Scientist: The target is a bacterial toxin YdaT domain-containing protein, with this sequence: MEQQIQALKAEVLAWATERGQEYVAIEISRMFFLLNEDIGSVHLHKIEDEEGNADWKSIYNNRQQLFRWLRGDSKASLRNVLALSSAIKAALPAERRARVNGETINYLVSIASKEFAAAISSVLLDDGDMSQRISGAVAALHAIRPHHHRLTTV

The starting nanobody is: QVQLQESGGGLVQAGGSLRLSCAASRSNSTLFRTNWYRQPPGMQRELVATILSVYLEKYADSVKGRFTISRDRARNTVYLQMNSLKPEDTGVYYCNAAVFYTDGPDNYEYWGQGTQVTVSS

Predicted complex (target, then binder):
Amino acid sequence: MEQQIQALKAEVLAWATERGQEYVAIEISRMFFLLNEDIGSVHLHKIEDEEGNADWKSIYNNRQQLFRWLRGDSKASLRNVLALSSAIKAALPAERRARVNGETINYLVSIASKEFAAAISSVLLDDGDMSQRISGAVAALHAIRPHHHRLTTV
Amino acid sequence: QVQLQESGGGLVQAGGSLRLSCAASRSNSTLFRTNWYRQPPGMQRELVATILSVYLEKYADSVKGRFTISRDRARNTVYLQMNSLKPEDTGVYYCNAAVFYTDGPDNYEYWGQGTQVTVSS
Repeated sequence: MEQQIQALKAEVLAWATERGQEYVAIEISRMFFLLNEDIGSVHLHKIEDEEGNADWKSIYNNRQQLFRWLRGDSKASLRNVLALSSAIKAALPAERRARVNGETINYLVSIASKEFAAAISSVLLDDGDMSQRISGAVAALHAIRPHHHRLTTV
Repeated sequence: QVQLQESGGGLVQAGGSLRLSCAASRSNSTLFRTNWYRQPPGMQRELVATILSVYLEKYADSVKGRFTISRDRARNTVYLQMNSLKPEDTGVYYCNAAVFYTDGPDNYEYWGQGTQVTVSS
């Protein structure tokens, strides 16, 4: 449990380094409310007003609160991260979520399959996306290679 | 500077489908309230669909059941899927959104330049 929470924290912190803490806080907040988790033990502020505009104070407060917990190692910080774990997983990019769940190769194979199917469809329909779809399929196949050589067939 | 870019317009036969996209030019920005408007030839611009950040969706009566607004968080893009298109759906479609970005102004609202949708009978 604690080891799984540390892996989740590590992926969120790396995500924040890439995209910024405010972006990450916004996405986790969106998932928190989409999943109706505001009735649980942890509370985040709504990040938009009734007209759909950004609530800057709430975004700032959610960011401060979330990253305090993610950097902390206290029992309270770990409990709060655990309580947010569903929202955090839903917010994470699919590749990072797959790493947290131990499913990296399955994710990469599924992407390659999807991109291959899209490339085939583009060729068959003679649409304007053919070159882009082919490039995407090639990139997805290449991404599998570093993980493939050590897998047993299952 | 933030700019909204619409894409996906074009010519389609009645009964066909198109998917419009709206994205902000700045990668560290986030679209909040996002609207699709359309302007038929010789008429005033009218609201077609709205999506809030928490995925509450609203539609004009004339497009309910045929159009779907949706958000792709990973691409920071809002879509308008238009099915069962009719000649009456012809017009220029505009994206309008509230955009948040670091050090950006509060209450800032952006418009795209529009994309033409033409539905032939």

All structures and binding outcomes here are predictions, not measurements.

What happens with the nanobody mutation F100R? Phe100, in CDR3, rests against target Glu22, Ile26, Ala54, Trp56 and Ile59.

Colleague: It is predicted to impair binding severely, so the starting design remains our reference, the best so far. No reliable pose emerges. Probably this largely hydrophobic patch suits an aromatic ring and makes a charge costly to bury.

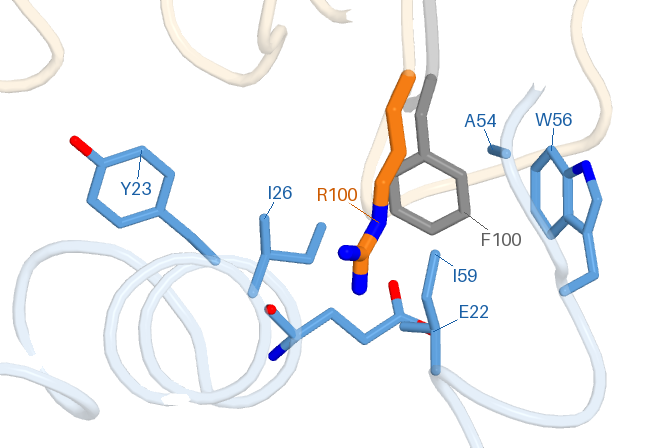
F100R overlaid on the reference pose, with the old side chain gray, the new one orange, and target Glu22, Tyr23, Ile26, Ala54, Trp56 and Ile59 blue. In every panel, a dashed line is a polar contact in that particular model; the text counts only contacts that most of the models share.

Scientist: And F32Y with Y101S? In CDR1, Phe32 lies against target Ile26, Ile47, Glu48 and Ala54, while CDR3's Tyr101 grazes target Trp56.

Colleague: The pair is predicted to impair binding greatly, leaving no trustworthy pose. Burying a new hydroxyl at 32 or removing the ring at 101 could be responsible; this mutant cannot separate them.

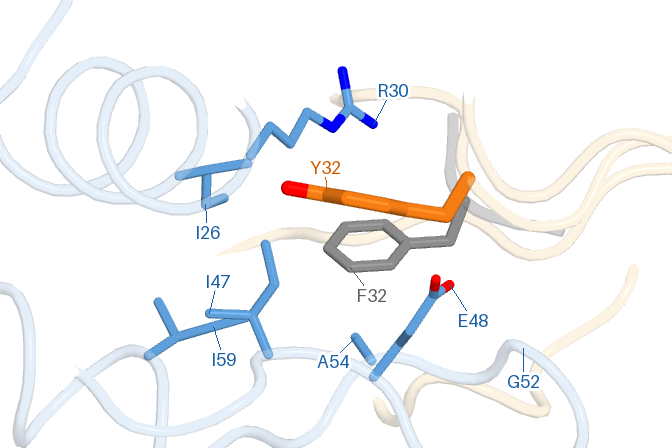
F32Y overlaid on the reference pose, among target residues including Ile26, Ile47, Glu48 and Ala54.

Scientist: What about G104R, where CDR3's glycine just brushes target Trp56?

Colleague: Predicted binding is sharply impaired, and the nanobody's placement becomes uncertain. The loop may need glycine's backbone freedom, or lack room for arginine.

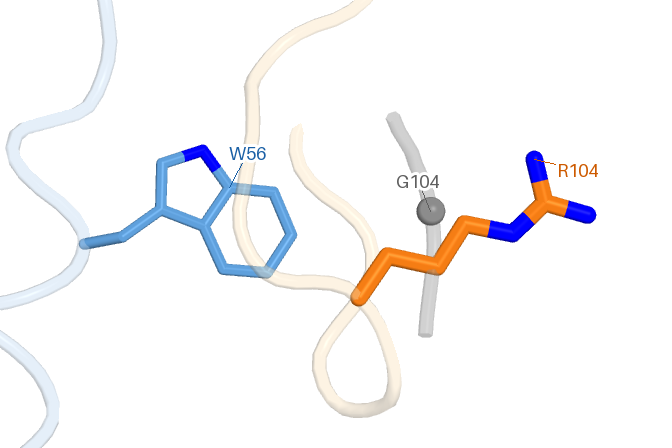
G104R overlaid on the reference pose beside target Trp56.

Scientist: How does S27R with L52F fare? CDR1's Ser27 lightly touches target Arg19, and CDR2's Leu52 skims target Glu48 and Gly52.

Colleague: This mutant is predicted to impair binding severely, with no dependable pose. The new arginine might repel target Arg19, or the phenylalanine might crowd the target loop.

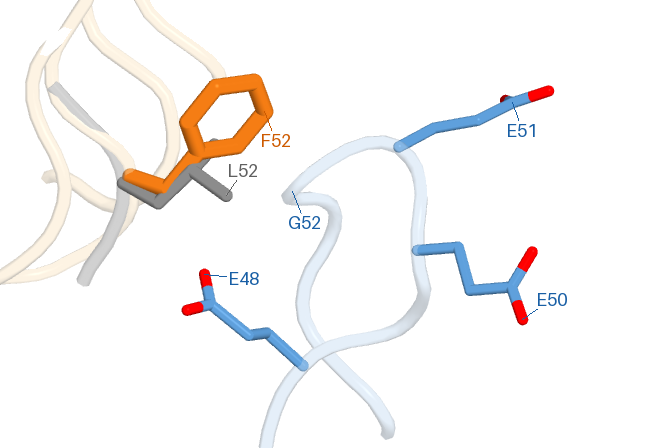
L52F overlaid on the reference pose near target Glu48, Glu50, Glu51 and Gly52.

Scientist: CDR1's Leu31 hydrogen-bonds through its backbone to target Arg30. What does L31I do?

Colleague: It is predicted to impair binding greatly. There is no credible pose to explain why, though branching nearer the backbone could distort CDR1.

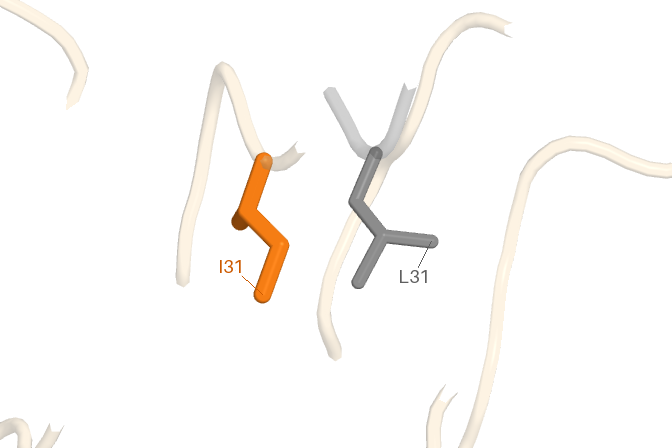
L31I, with no target residue near enough to draw.

Scientist: And L31Y with D106H? Leu31 has that backbone bond, and CDR3's Asp106 both touches and hydrogen-bonds to target Trp56.

Colleague: Again, predicted binding is heavily impaired and the pose unresolved. That fits a need for leucine in shaping CDR1, but replacing the aspartate could also contribute.

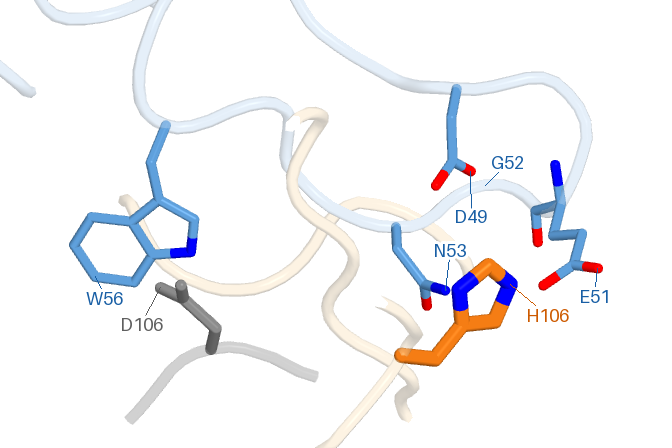
D106H overlaid on the reference pose near target residues including Asn53 and Trp56.

Scientist: What about T30I with V54L? CDR1's Thr30 sits against target Ile26, and CDR2's Val54 only grazes target Leu34 and Glu48.

Colleague: Together they are predicted to improve binding, and this mutant becomes the reference. Ile30 meets target Tyr23, while Leu54 lies against target Arg30 and Phe33 and makes a backbone hydrogen bond to target Glu48. Binder Thr102 trades its hydrogen bond to target Glu22 for packing. Extra nonpolar contact along the target helix plausibly helps, though neither mutation can be credited alone.

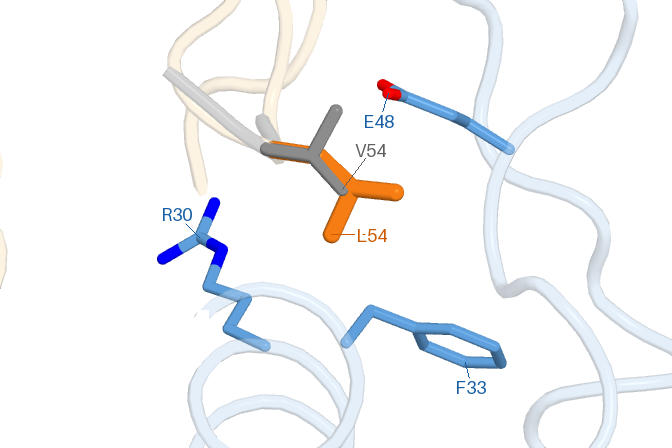
V54L with target Arg30, Phe33 and Glu48.

Scientist: Leu56 in CDR2 has no consistent contact with the target. What comes of L56R?

Colleague: Binding is predicted to improve, so Arg56 joins the reference. It only brushes target Glu50, while binder Ser53 now hydrogen-bonds to target Glu48 through its side chain instead of its backbone. A positive charge probably complements this acidic loop, even without a salt bridge.

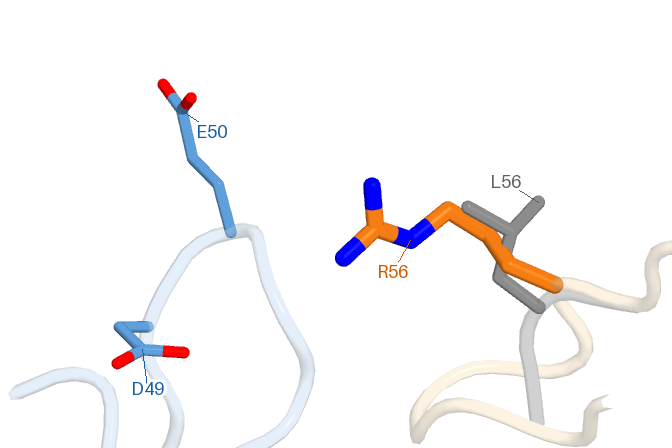
L56R with target Asp49 and Glu50.

Scientist: And L52S? Leu52 now skims target Glu50, Glu51 and Gly52.

Colleague: Predicted binding is essentially unchanged, and the reference keeps leucine. Ser52 makes only glancing contact with target Glu48, suggesting that neither side chain contributes much.

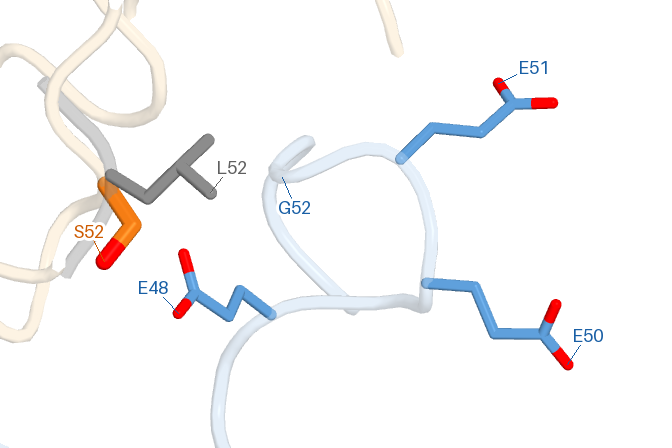
L52S with target Glu48, Glu50, Glu51 and Gly52.

Scientist: What about S53L, given that Ser53 touches and hydrogen-bonds to target Glu48?

Colleague: That mutation is predicted to improve binding and is carried forward. Leu53 nestles against target Arg30 and Ile47, with a backbone hydrogen bond to target Glu48. Binder Thr102 and Asp106 regain hydrogen bonds to target Glu22 and Trp56, respectively, although binder Leu31 loses its backbone bond. Leucine likely adds nonpolar packing while the backbone still provides a polar partner.

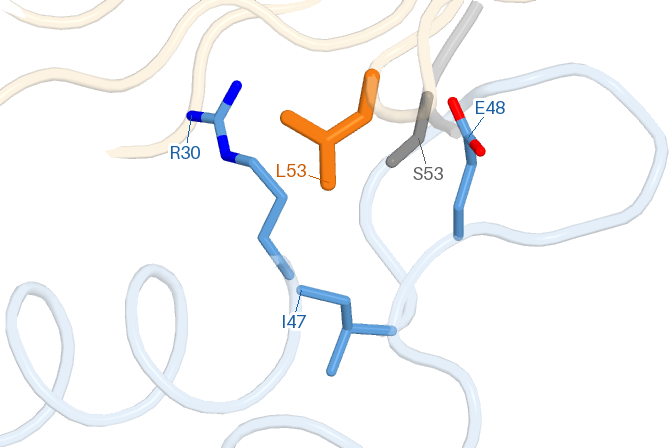
S53L with target Arg30, Ile47 and Glu48.

Scientist: How about S29G with Y101V? CDR1's Ser29 lightly touches target Tyr23, as Tyr101 does target Trp56.

Colleague: The combination is predicted to impair binding. Neither new residue holds a target contact, and binder Ser27 and Asn28 lose their hydrogen bonds to target Arg19. Glycine may loosen CDR1, or valine may support CDR3 less well than tyrosine.

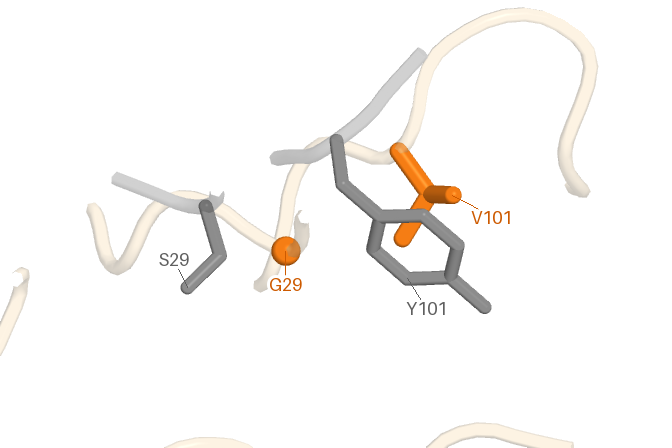
Y101V and S29G, with no target residue near enough to draw.

Scientist: Suppose L52S comes with N107D. Leu52 grazes target Glu48 and Gly52, and CDR3's Asn107 grazes target Asn53, Ala54 and Trp56.

Colleague: Binding is predicted to stay about level, so neither is kept. Ser52 hydrogen-bonds to target Glu48 and Asp107 to target Trp56, but binder Phe32 shifts from target Ile47 and Glu48 toward Trp56 and Ile59. The gains and losses may cancel.

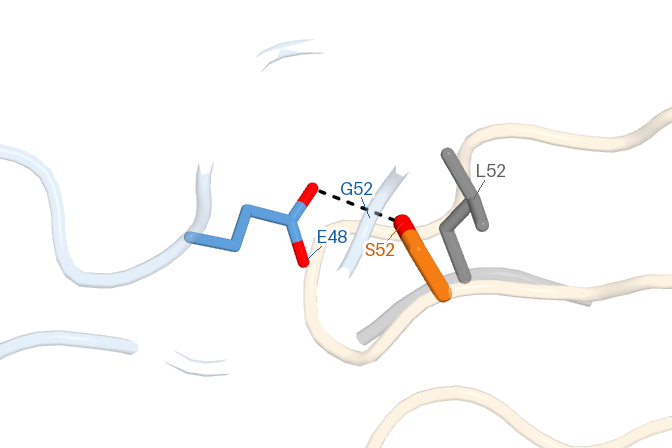
L52S with target Glu48 and Gly52.

Scientist: And Y55L with Y101E? CDR2's Tyr55 leans on target Leu34, and Tyr101 brushes target Trp56.

Colleague: These are predicted to impair binding. Leu55 still reaches target Leu34, but Glu101 finds no lasting partner, and binder Phe32 loses target Ile26. Either tyrosine might help hold the loops in place.

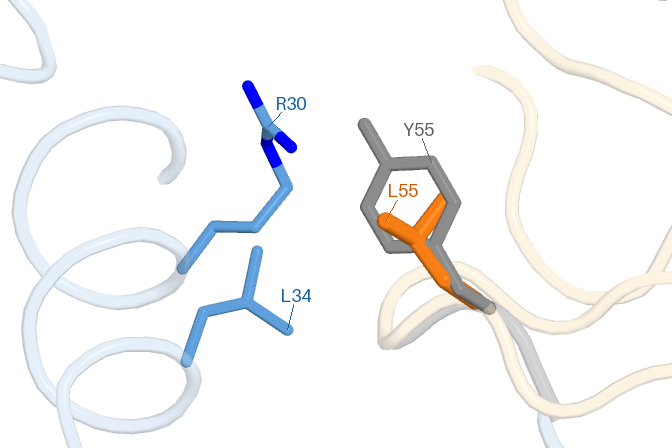
Y55L with target Arg30 and Leu34.

Scientist: What does D106G do alone? Asp106 has its hydrogen bond and packing with target Trp56.

Colleague: Predicted binding is impaired. Gly106 scarcely reaches the tryptophan, and a new salt bridge from binder Arg75 to target Glu27 apparently cannot compensate. The aspartate probably helps fasten CDR3 to the target.

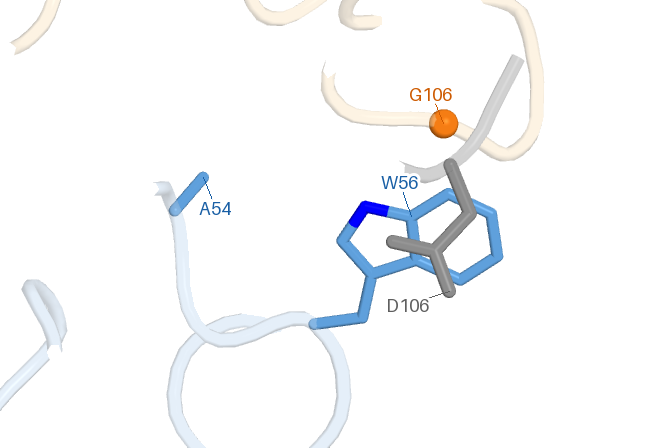
D106G with target Ala54 and Trp56.

Scientist: And N107Y, where the asparagine lightly touches target Asn53, Ala54 and Trp56?

Colleague: It is predicted to impair binding. Tyr107 presses against those residues and hydrogen-bonds to target Asn53, but binder Phe32 loses target Ile26 and Ile47, and binder Phe100 loses target Glu22. The bulky ring seems to gain its contacts at the expense of the central ones.

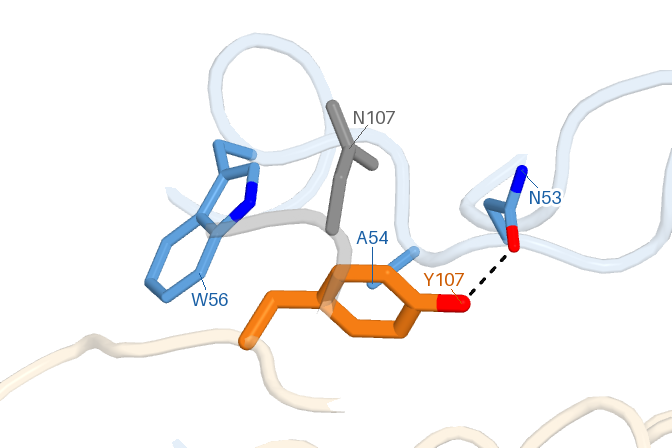
N107Y with target Asn53, Ala54 and Trp56, the reference overlaid on the mutant's pose.

Scientist: What about N28D with F32L? CDR1's Asn28 touches and hydrogen-bonds to target Arg19; Phe32 contacts target Ile26, Ile47, Glu48, Asn53 and Ala54.

Colleague: Little change in binding is predicted, and the reference stands. Asp28 only skims target Arg19 and Tyr23, while Leu32 settles against target Trp56. New packing by binder Ile30, Leu52 and Leu53 may offset what is lost.

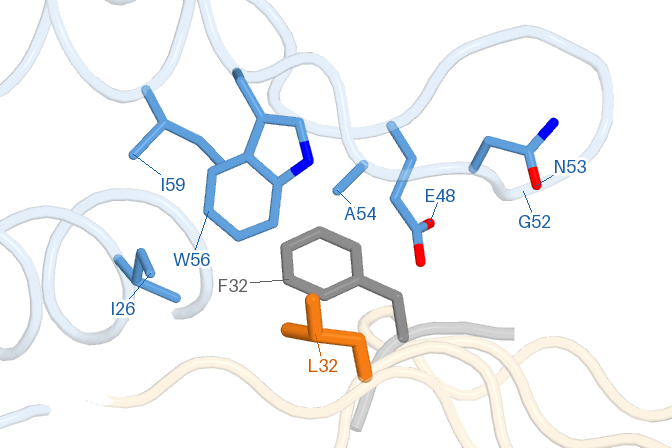
F32L among target residues including Ile26, Ala54, Trp56 and Ile59.

Scientist: How does Y101H fare, with Tyr101 just brushing target Trp56?

Colleague: The mutation is predicted to impair binding. His101 has no stable target contact, binder Phe100 loses target Glu22, and binder Asn28 loses target Arg19. Tyrosine may brace CDR3, which would fit the other mutants at 101, though its own slight contact explains little.

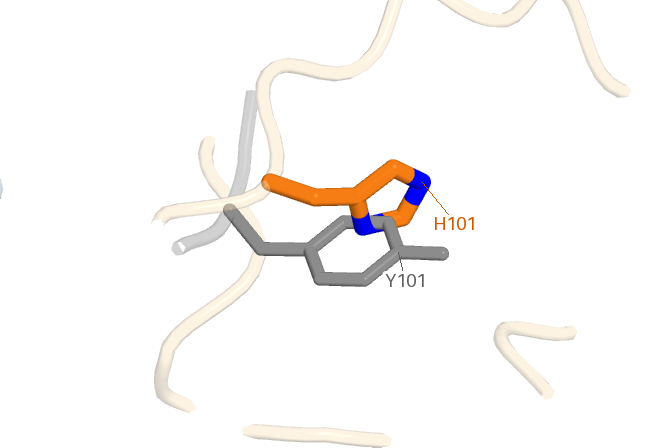
Y101H, with no target residue near enough to draw.

Scientist: Which design is best overall?

Colleague: The reference carrying T30I, S53L, V54L and L56R, which is predicted to improve binding greatly over the start and has a confidently modelled interface: QVQLQESGGGLVQAGGSLRLSCAASRSNSILFRTNWYRQPPGMQRELVATILLLYREKYADSVKGRFTISRDRARNTVYLQMNSLKPEDTGVYYCNAAVFYTDGPDNYEYWGQGTQVTVSS

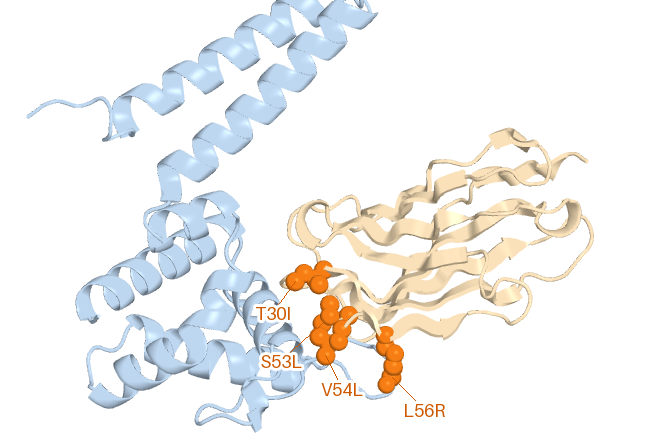
The whole complex, with the target pale blue, the binder pale orange and the mutated side chains as orange spheres.

Scientist: So what does this target want from a binder?

Colleague: The predictions favor a hydrophobic center, with binder Phe100 and Phe32 around target Ile26 and Ala54, although leucine at 32 is tolerated alongside N28D. Binder Ile30, Leu53, Leu54 and Tyr55 extend nonpolar packing along the target helix from Tyr23 to Leu34.

Around that center they favor polar partners: binder Asn28 for target Arg19, Thr102 for target Glu22, and Asp106 for target Trp56. Binder Arg33 hydrogen-bonds to the target's acidic loop, Arg56 adds positive charge nearby, and framework Arg73 forms a salt bridge with target Glu27.

They also favor keeping binder Leu31, Tyr101 and Gly104, despite their sparse contacts, and avoiding arginine at 100 or 104 and tyrosine at 107. Extra contacts at the edge seem to offer little when they displace the central packing.